# Fitting an antibody around a tryptophan on a hemerythrin-like protein

A tryptophan stands out from a helical surface, flanked by arginines and methionines. The surface belongs to our target, a hemerythrin-like domain-containing protein from Sphingomonadaceae.

Target sequence: MNVDALRRQHQDIRVIARSLGEAVSDNSQPRGVGALRWRLARALMEHLALEDGILYPTMQRLPEERHRATALRLQAEIGSTAQTFTTYMTQWTDDRIAREWPVFCTETRALLDALARRIEQEERILYPIADTAARGTPAARAG

The binder is an antibody Fv with a heavy chain (HC) and a light chain (LC), each numbered sequentially.

Starting design: VH: QITLKESGPTLVKPTQTLTLTCTFSGFSLRIKANVVSWIRQPPGKALEWLALIFGAGSTFNNPSLKSRLTVTKDTSKNQVVLTMTNMDPVDTATYYCARMDDRMGFDYWGQGTLVTVSS VL: DIQMTQSPSSLSTSVGDRVTITCRASQGIDSDLAWYQQKPGKAPKLLIYEASSLHSGVASRFSGSGSGTDFTFTISSLQPEDVATYFCQQLWAPPFTFGQGTKLEIK

A model of the two together, with the target as the first chain:
Amino acid sequence: MNVDALRRQHQDIRVIARSLGEAVSDNSQPRGVGALRWRLARALMEHLALEDGILYPTMQRLPEERHRATALRLQAEIGSTAQTFTTYMTQWTDDRIAREWPVFCTETRALLDALARRIEQEERILYPIADTAARGTPAARAG
Amino acid sequence: QITLKESGPTLVKPTQTLTLTCTFSGFSLRIKANVVSWIRQPPGKALEWLALIFGAGSTFNNPSLKSRLTVTKDTSKNQVVLTMTNMDPVDTATYYCARMDDRMGFDYWGQGTLVTVSS
Amino acid sequence: DIQMTQSPSSLSTSVGDRVTITCRASQGIDSDLAWYQQKPGKAPKLLIYEASSLHSGVASRFSGSGSGTDFTFTISSLQPEDVATYFCQQLWAPPFTFGQGTKLEIK
Repeated sequence: MNVDALRRQHQDIRVIARSLGEAVSDNSQPRGVGALRWRLARALMEHLALEDGILYPTMQRLPEERHRATALRLQAEIGSTAQTFTTYMTQWTDDRIAREWPVFCTETRALLDALARRIEQEERILYPIADTAARGTPAARAG
Repeated sequence: QITLKESGPTLVKPTQTLTLTCTFSGFSLRIKANVVSWIRQPPGKALEWLALIFGAGSTFNNPSLKSRLTVTKDTSKNQVVLTMTNMDPVDTATYYCARMDDRMGFDYWGQGTLVTVSS
Repeated sequence: DIQMTQSPSSLSTSVGDRVTITCRASQGIDSDLAWYQQKPGKAPKLLIYEASSLHSGVASRFSGSGSGTDFTFTISSLQPEDVATYFCQQLWAPPFTFGQGTKLEIK
């Protein structure tokens, strides 16, 4: 499994998240955030597709039970993060953002904080396991 | 092989609600990053993007149509549904559904369905 | 909304000629631009994505270039089957706007 692409996606997500965080830093000054919201949704959904479609199935075939268990636990947590993000994007239409800017800012900052913590956990815990598996035997990688 | 096909009424009266279904195969909205869009083209005019939905369920609508548009999906049936309220003769167009590829182009289109709005 | 201005609106030229169509965005869109071909009664067909990348199965006589606000689409040697309308589209931000099109005909 090539997690370098996933790491690059994390960097892209961090850049977008920083820009969106700045855009929502002032509860009293509404700003246009459509492009940033679109770019975040695209980047995060693409990232989740690679993790759900390739990474986690590969890690569920690893030879060590400890590694499979860690992958299952983090998959459950990432799935919860994905649902939280999806609910957030569905609830915050352009019309609602305009009407409820201060609430939007507060919820956006909370989401971005949660996303940053999840990225850190993936890079610290999940990706090193995947790197080790990539250097392991070819049989551990057969589907 | 990826295919999409639009279905629904071809004639709608002004003020009625249009419901169009996109049925597709060869890809799935179980993949959260996969995207289906609706686009229309009035006869002899430019294409106009209407809305999209991710496999994850998030939607984006063209703000020029505001609350008139709703996009939903049924992942198990490989379907995406466009609902458009308060139809007017200016909404007469060929309506397409299309898949967005991993680099954000519309790489596969349905054949389109002409919807005529007239009394 | 990001406006896409396409030029020319129509073009009549000969088989074998080089065709150039331009597209200008009202603001920077990096390379988030696609080019489509549409024949009468048919859905658009993707030719170029990310400004310059040739979509699978598309003939090599088609090419695209540009970034930022100014983009160019080229047919190196026009063939009879290239008679169509060509559209650019920005994919930087919703609404994902299209150019008004260039109708290409053979003399």

All structures and binding changes here are computed predictions, not measurements.

At the start, target Trp38 is surrounded by HC Leu52, Phe54 and Phe60 from CDR-H2, HC Met100 from CDR-H3, and LC Pro94 and Phe96 from CDR-L3. Next door, target Arg39 lies against LC Trp92 and forms a salt bridge with LC Asp32.

## 1. What does HC F54I/S58D do?

Predicted binding is about the same. HC Phe54 reaches target Trp38, Ala41, Arg42 and Met45, whereas isoleucine keeps only Trp38. In the same loop, HC Asp58 rests on target Met89, which serine only grazes. Loss and gain may offset each other, and the start remains the running best.

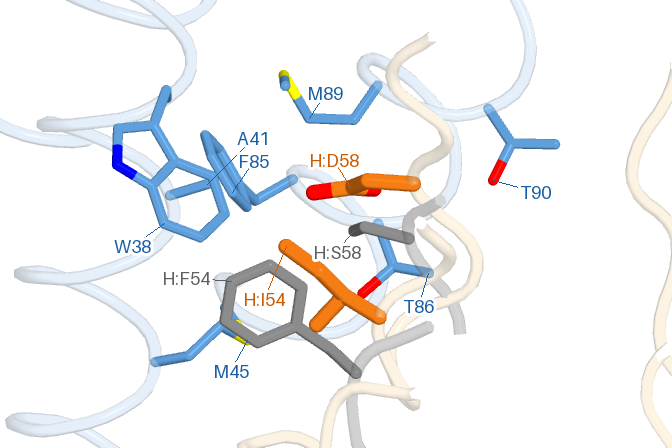
HC F54I/S58D, with old side chains in gray, new ones in orange and target residues, including Trp38, Met45 and Met89, in blue. The close-ups each come from a single predicted structure, whose polar contacts are dashed; only those that persist from model to model count as bonds in the text.

## 2. How does HC F54L/LC F96S fare?

The pair is predicted to bind worse. HC Leu54 only brushes target Ala41 and Met45, and LC Ser96 loses phenylalanine's contact with Trp38. Thinner hydrophobic packing is a likely cause, though neither swap is isolated.

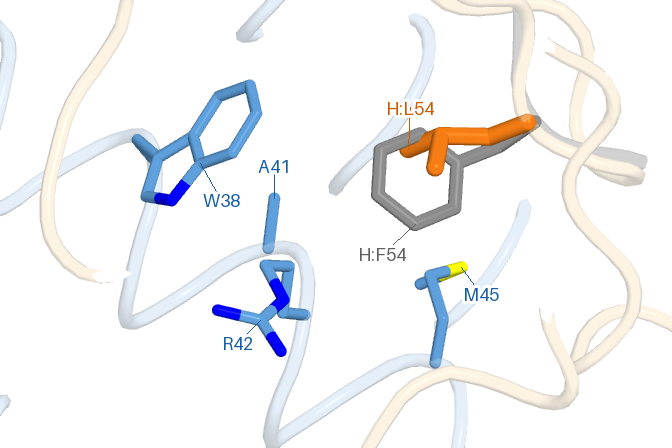
HC F54L beside target Trp38, Ala41, Arg42 and Met45.

## 3. What happens with LC F96R?

Predicted affinity decreases sharply. LC Phe96 lies against target Trp38, but the arginine variant cannot be placed reliably, so its contacts are unknown. A positive charge may be costly in this largely nonpolar cluster.

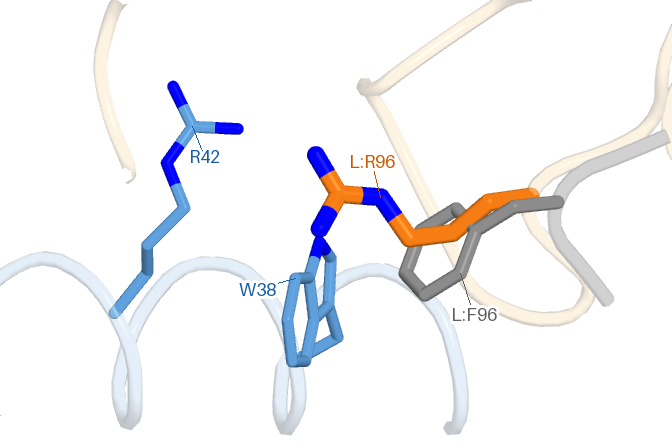
LC F96R with target Trp38 and Arg42.

## 4. What about LC F96D?

This swap scores far below the running best. No dependable complex emerges to show what replaces the contact with target Trp38. Since both charges fare badly, LC position 96 probably needs a nonpolar side chain.

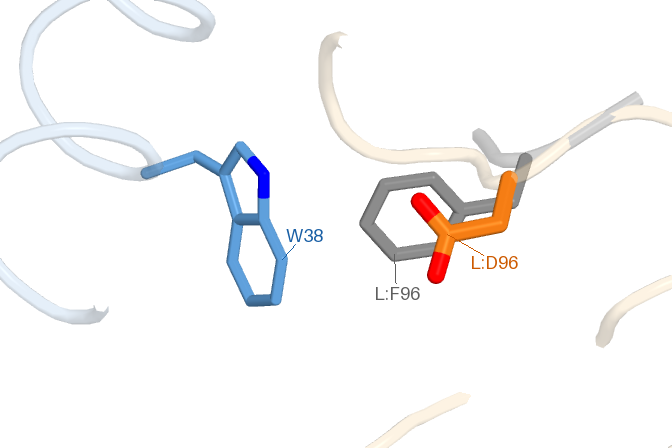
LC F96D laid onto the earlier design's pose, with target Trp38.

## 5. What does HC F60Q/LC F96I change?

Predicted binding is weaker. HC Phe60 spans target Arg37, Trp38, Ala41 and Met89, while glutamine makes no lasting contact. LC Ile96 still touches Trp38, and HC Lys66 gains a salt bridge to target Asp95. The contacts point toward the missing HC ring, but the two swaps cannot be separated.

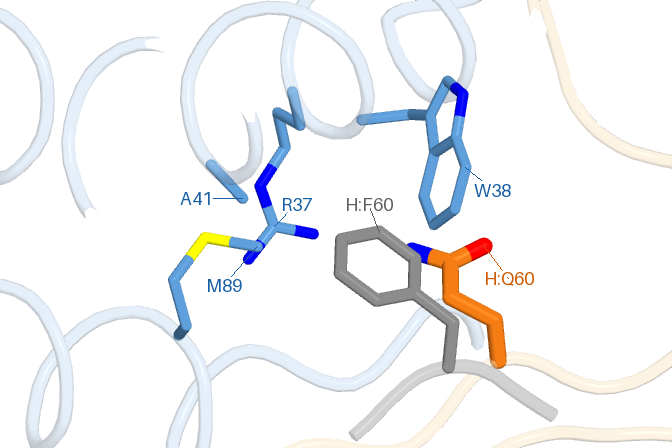
HC F60Q with target Arg37, Trp38, Ala41 and Met89.

## 6. How does HC F54H compare?

It is predicted to bind better and becomes the running best. Of phenylalanine's partners, histidine keeps only target Trp38, so local packing does not explain the gain.

Elsewhere, HC Phe60 reaches target Gly34, and backbone hydrogen bonds link HC Asn61 to target Asp94 and LC Trp92 to target Arg39. The smaller ring may let the antibody settle differently.

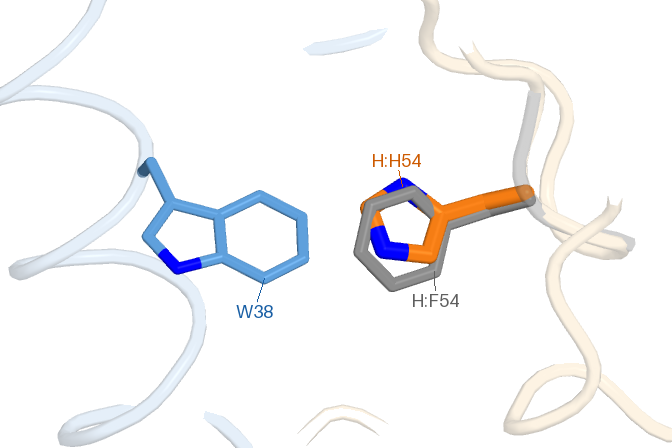
HC F54H beside target Trp38, with the old binder laid onto the new pose.

## 7. What follows from HC M100Y/LC W92E?

These swaps are expected to hurt badly. HC Met100 touches target Trp38 and LC Trp92 holds target Arg39, but the variant's position is too uncertain to compare contacts. Tyrosine might crowd a space that flexible methionine fits, or the lost tryptophan might be responsible.

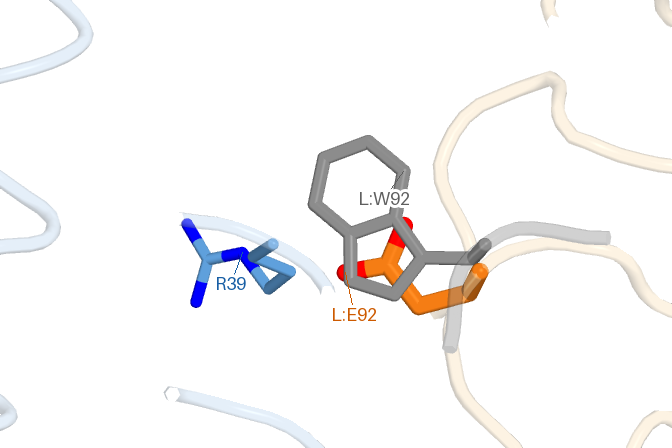
LC W92E beside target Arg39.

## 8. How does LC D32E/W92D fare?

Predicted affinity decreases greatly. In CDR-L1, the salt bridge from position 32 moves from target Arg39 to Arg42. LC Asp92 pairs with Arg39, replacing tryptophan's packing and backbone hydrogen bond. Matching both arginines with acids apparently cannot make up for what is lost.

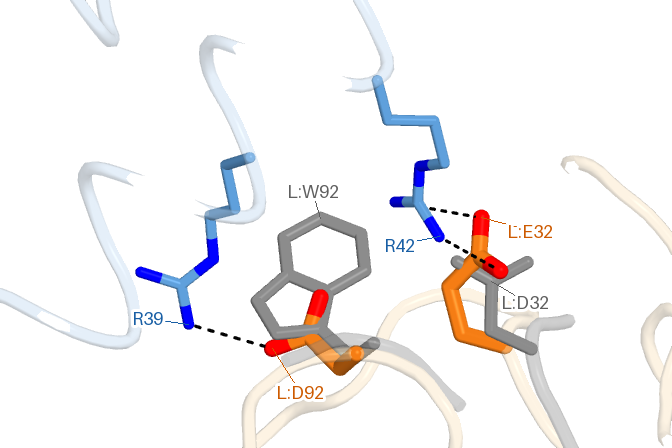
LC D32E/W92D with target Arg39 and Arg42.

## 9. What does LC W92D do alone?

Predicted binding is much weaker, so this swap alone could account for the previous result. Aspartate again bridges to target Arg39, while LC Ala93 loses its contact with Arg39 and HC Phe60 leaves target Gly34. Arginine's flat charged group and aliphatic stem can both lie against an aromatic ring, which seems to suit this spot better than a charge pair.

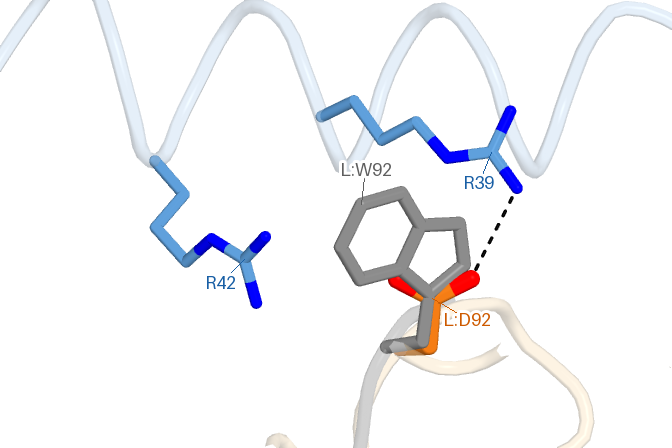
LC W92D with target Arg39 and Arg42.

## 10. What happens with HC S58F?

Predicted affinity increases, and S58F joins F54H in the running best. Serine touches only target Met89, whereas phenylalanine covers Ala41, Met45 and Met89. HC His54 also gains target Met45, and HC Ala56 reaches target Thr86. Flexible methionines mold well around aromatic rings, so burying this patch plausibly explains the gain.

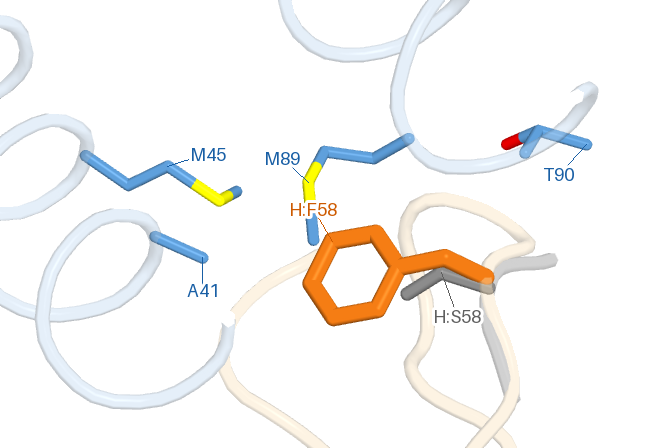
HC S58F with target Ala41, Met45, Met89 and Thr90.

## 11. What about HC L52G?

The variant scores below the running best. Leucine rests against target Trp38, and glycine, with no side chain, probably leaves a gap or loosens CDR-H2. New contacts elsewhere, including a backbone hydrogen bond between LC Leu91 and target Arg42, do not compensate.

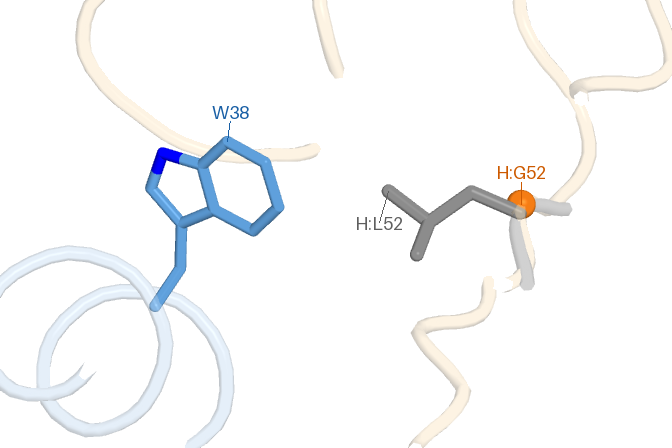
HC L52G beside target Trp38.

## 12. How does HC H54F/LC F96L compare?

Predicted binding is stronger, and both swaps are carried forward. HC His54 by now touches only target Met45, while phenylalanine spans Trp38, Ala41, Arg42 and Met45. LC Leu96 keeps the contact with Trp38, and HC Phe58 extends to target Phe85 and Thr86. Losses include HC Asn61's hydrogen bond to target Asp94 and LC Asp32's salt bridge to target Arg39.

Histidine scores above phenylalanine in round 6, so either the preference at HC 54 depends on its neighbors or LC Leu96 outweighs a cost there. Neither swap can take sole credit.

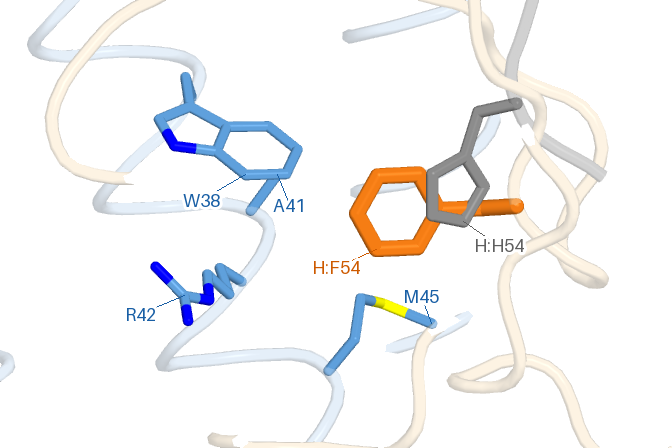
HC H54F with target Trp38, Ala41, Arg42 and Met45.

## 13. What does HC D102L change?

Predicted affinity is essentially unchanged, and the running best stays. HC Asp102, in CDR-H3, sits near the like charge of target Glu46. Leucine removes that pairing, touches Arg42, Met45 and Glu46, and makes a backbone hydrogen bond to Arg42. However, HC Phe54 loses target Ala41 and Arg42, and HC Met100 loses Arg42, which may cancel the benefit.

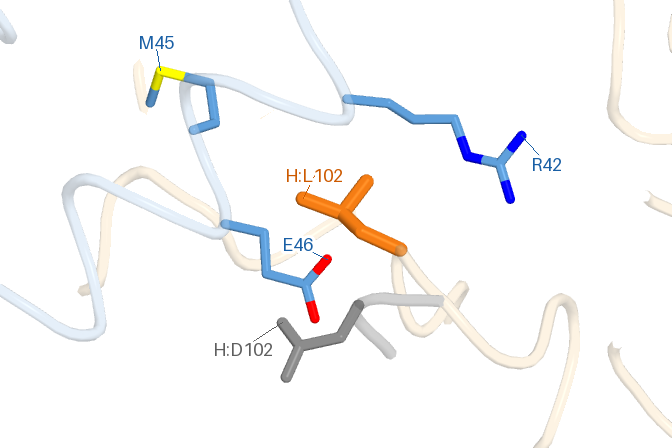
HC D102L with target Arg42, Met45 and Glu46.

## 14. What follows from LC L96R?

The variant is predicted to bind far worse. Arginine touches target Trp38 just as leucine does, so the contacts alone do not explain the drop. As in round 3, the likely cost is a charge in a hydrophobic cluster.

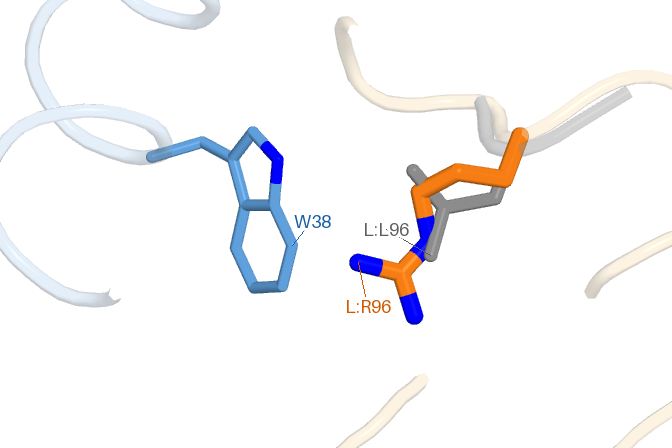
LC L96R beside target Trp38.

## What the target wants from a binder

The best design overall comes from round 12 and is predicted to bind far better than the start. It differs by HC S58F/LC F96L, since HC 54 has returned to phenylalanine.

Its sequence: VH: QITLKESGPTLVKPTQTLTLTCTFSGFSLRIKANVVSWIRQPPGKALEWLALIFGAGFTFNNPSLKSRLTVTKDTSKNQVVLTMTNMDPVDTATYYCARMDDRMGFDYWGQGTLVTVSS VL: DIQMTQSPSSLSTSVGDRVTITCRASQGIDSDLAWYQQKPGKAPKLLIYEASSLHSGVASRFSGSGSGTDFTFTISSLQPEDVATYFCQQLWAPPLTFGQGTKLEIK

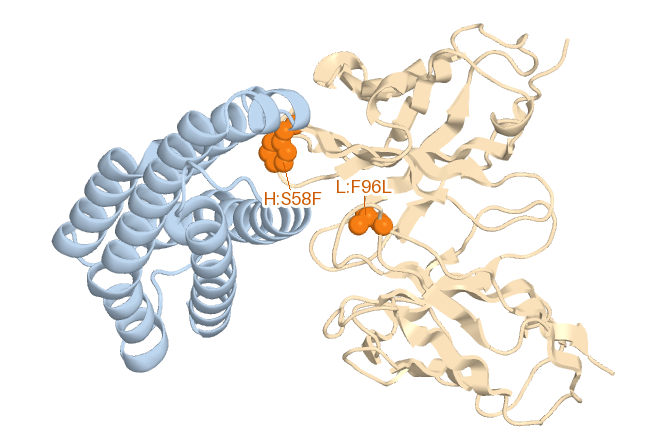
The whole complex, with the target in pale blue, the binder in pale orange and the HC S58F/LC F96L side chains as orange spheres.

The predictions favor a hydrophobic enclosure for target Trp38, built from HC Leu52, Phe54, Phe60 and Met100 with LC Pro94 and Leu96. LC 96 suits leucine or phenylalanine, while HC 54 accepts phenylalanine or histidine. They also favor an aromatic ring at HC 58, over target Ala41, Met45 and Met89, and tryptophan at LC 92, against target Arg39. Target Arg42 takes polar partners in the best design: a salt bridge from LC Asp32 and backbone hydrogen bonds from LC Leu91 and HC Arg103.

The predictions argue against either charge at LC 96, an acid at LC 92 and glycine at HC 52. Serine at LC 96 and glutamine at HC 60 also look unfavorable, though each appears only alongside another swap.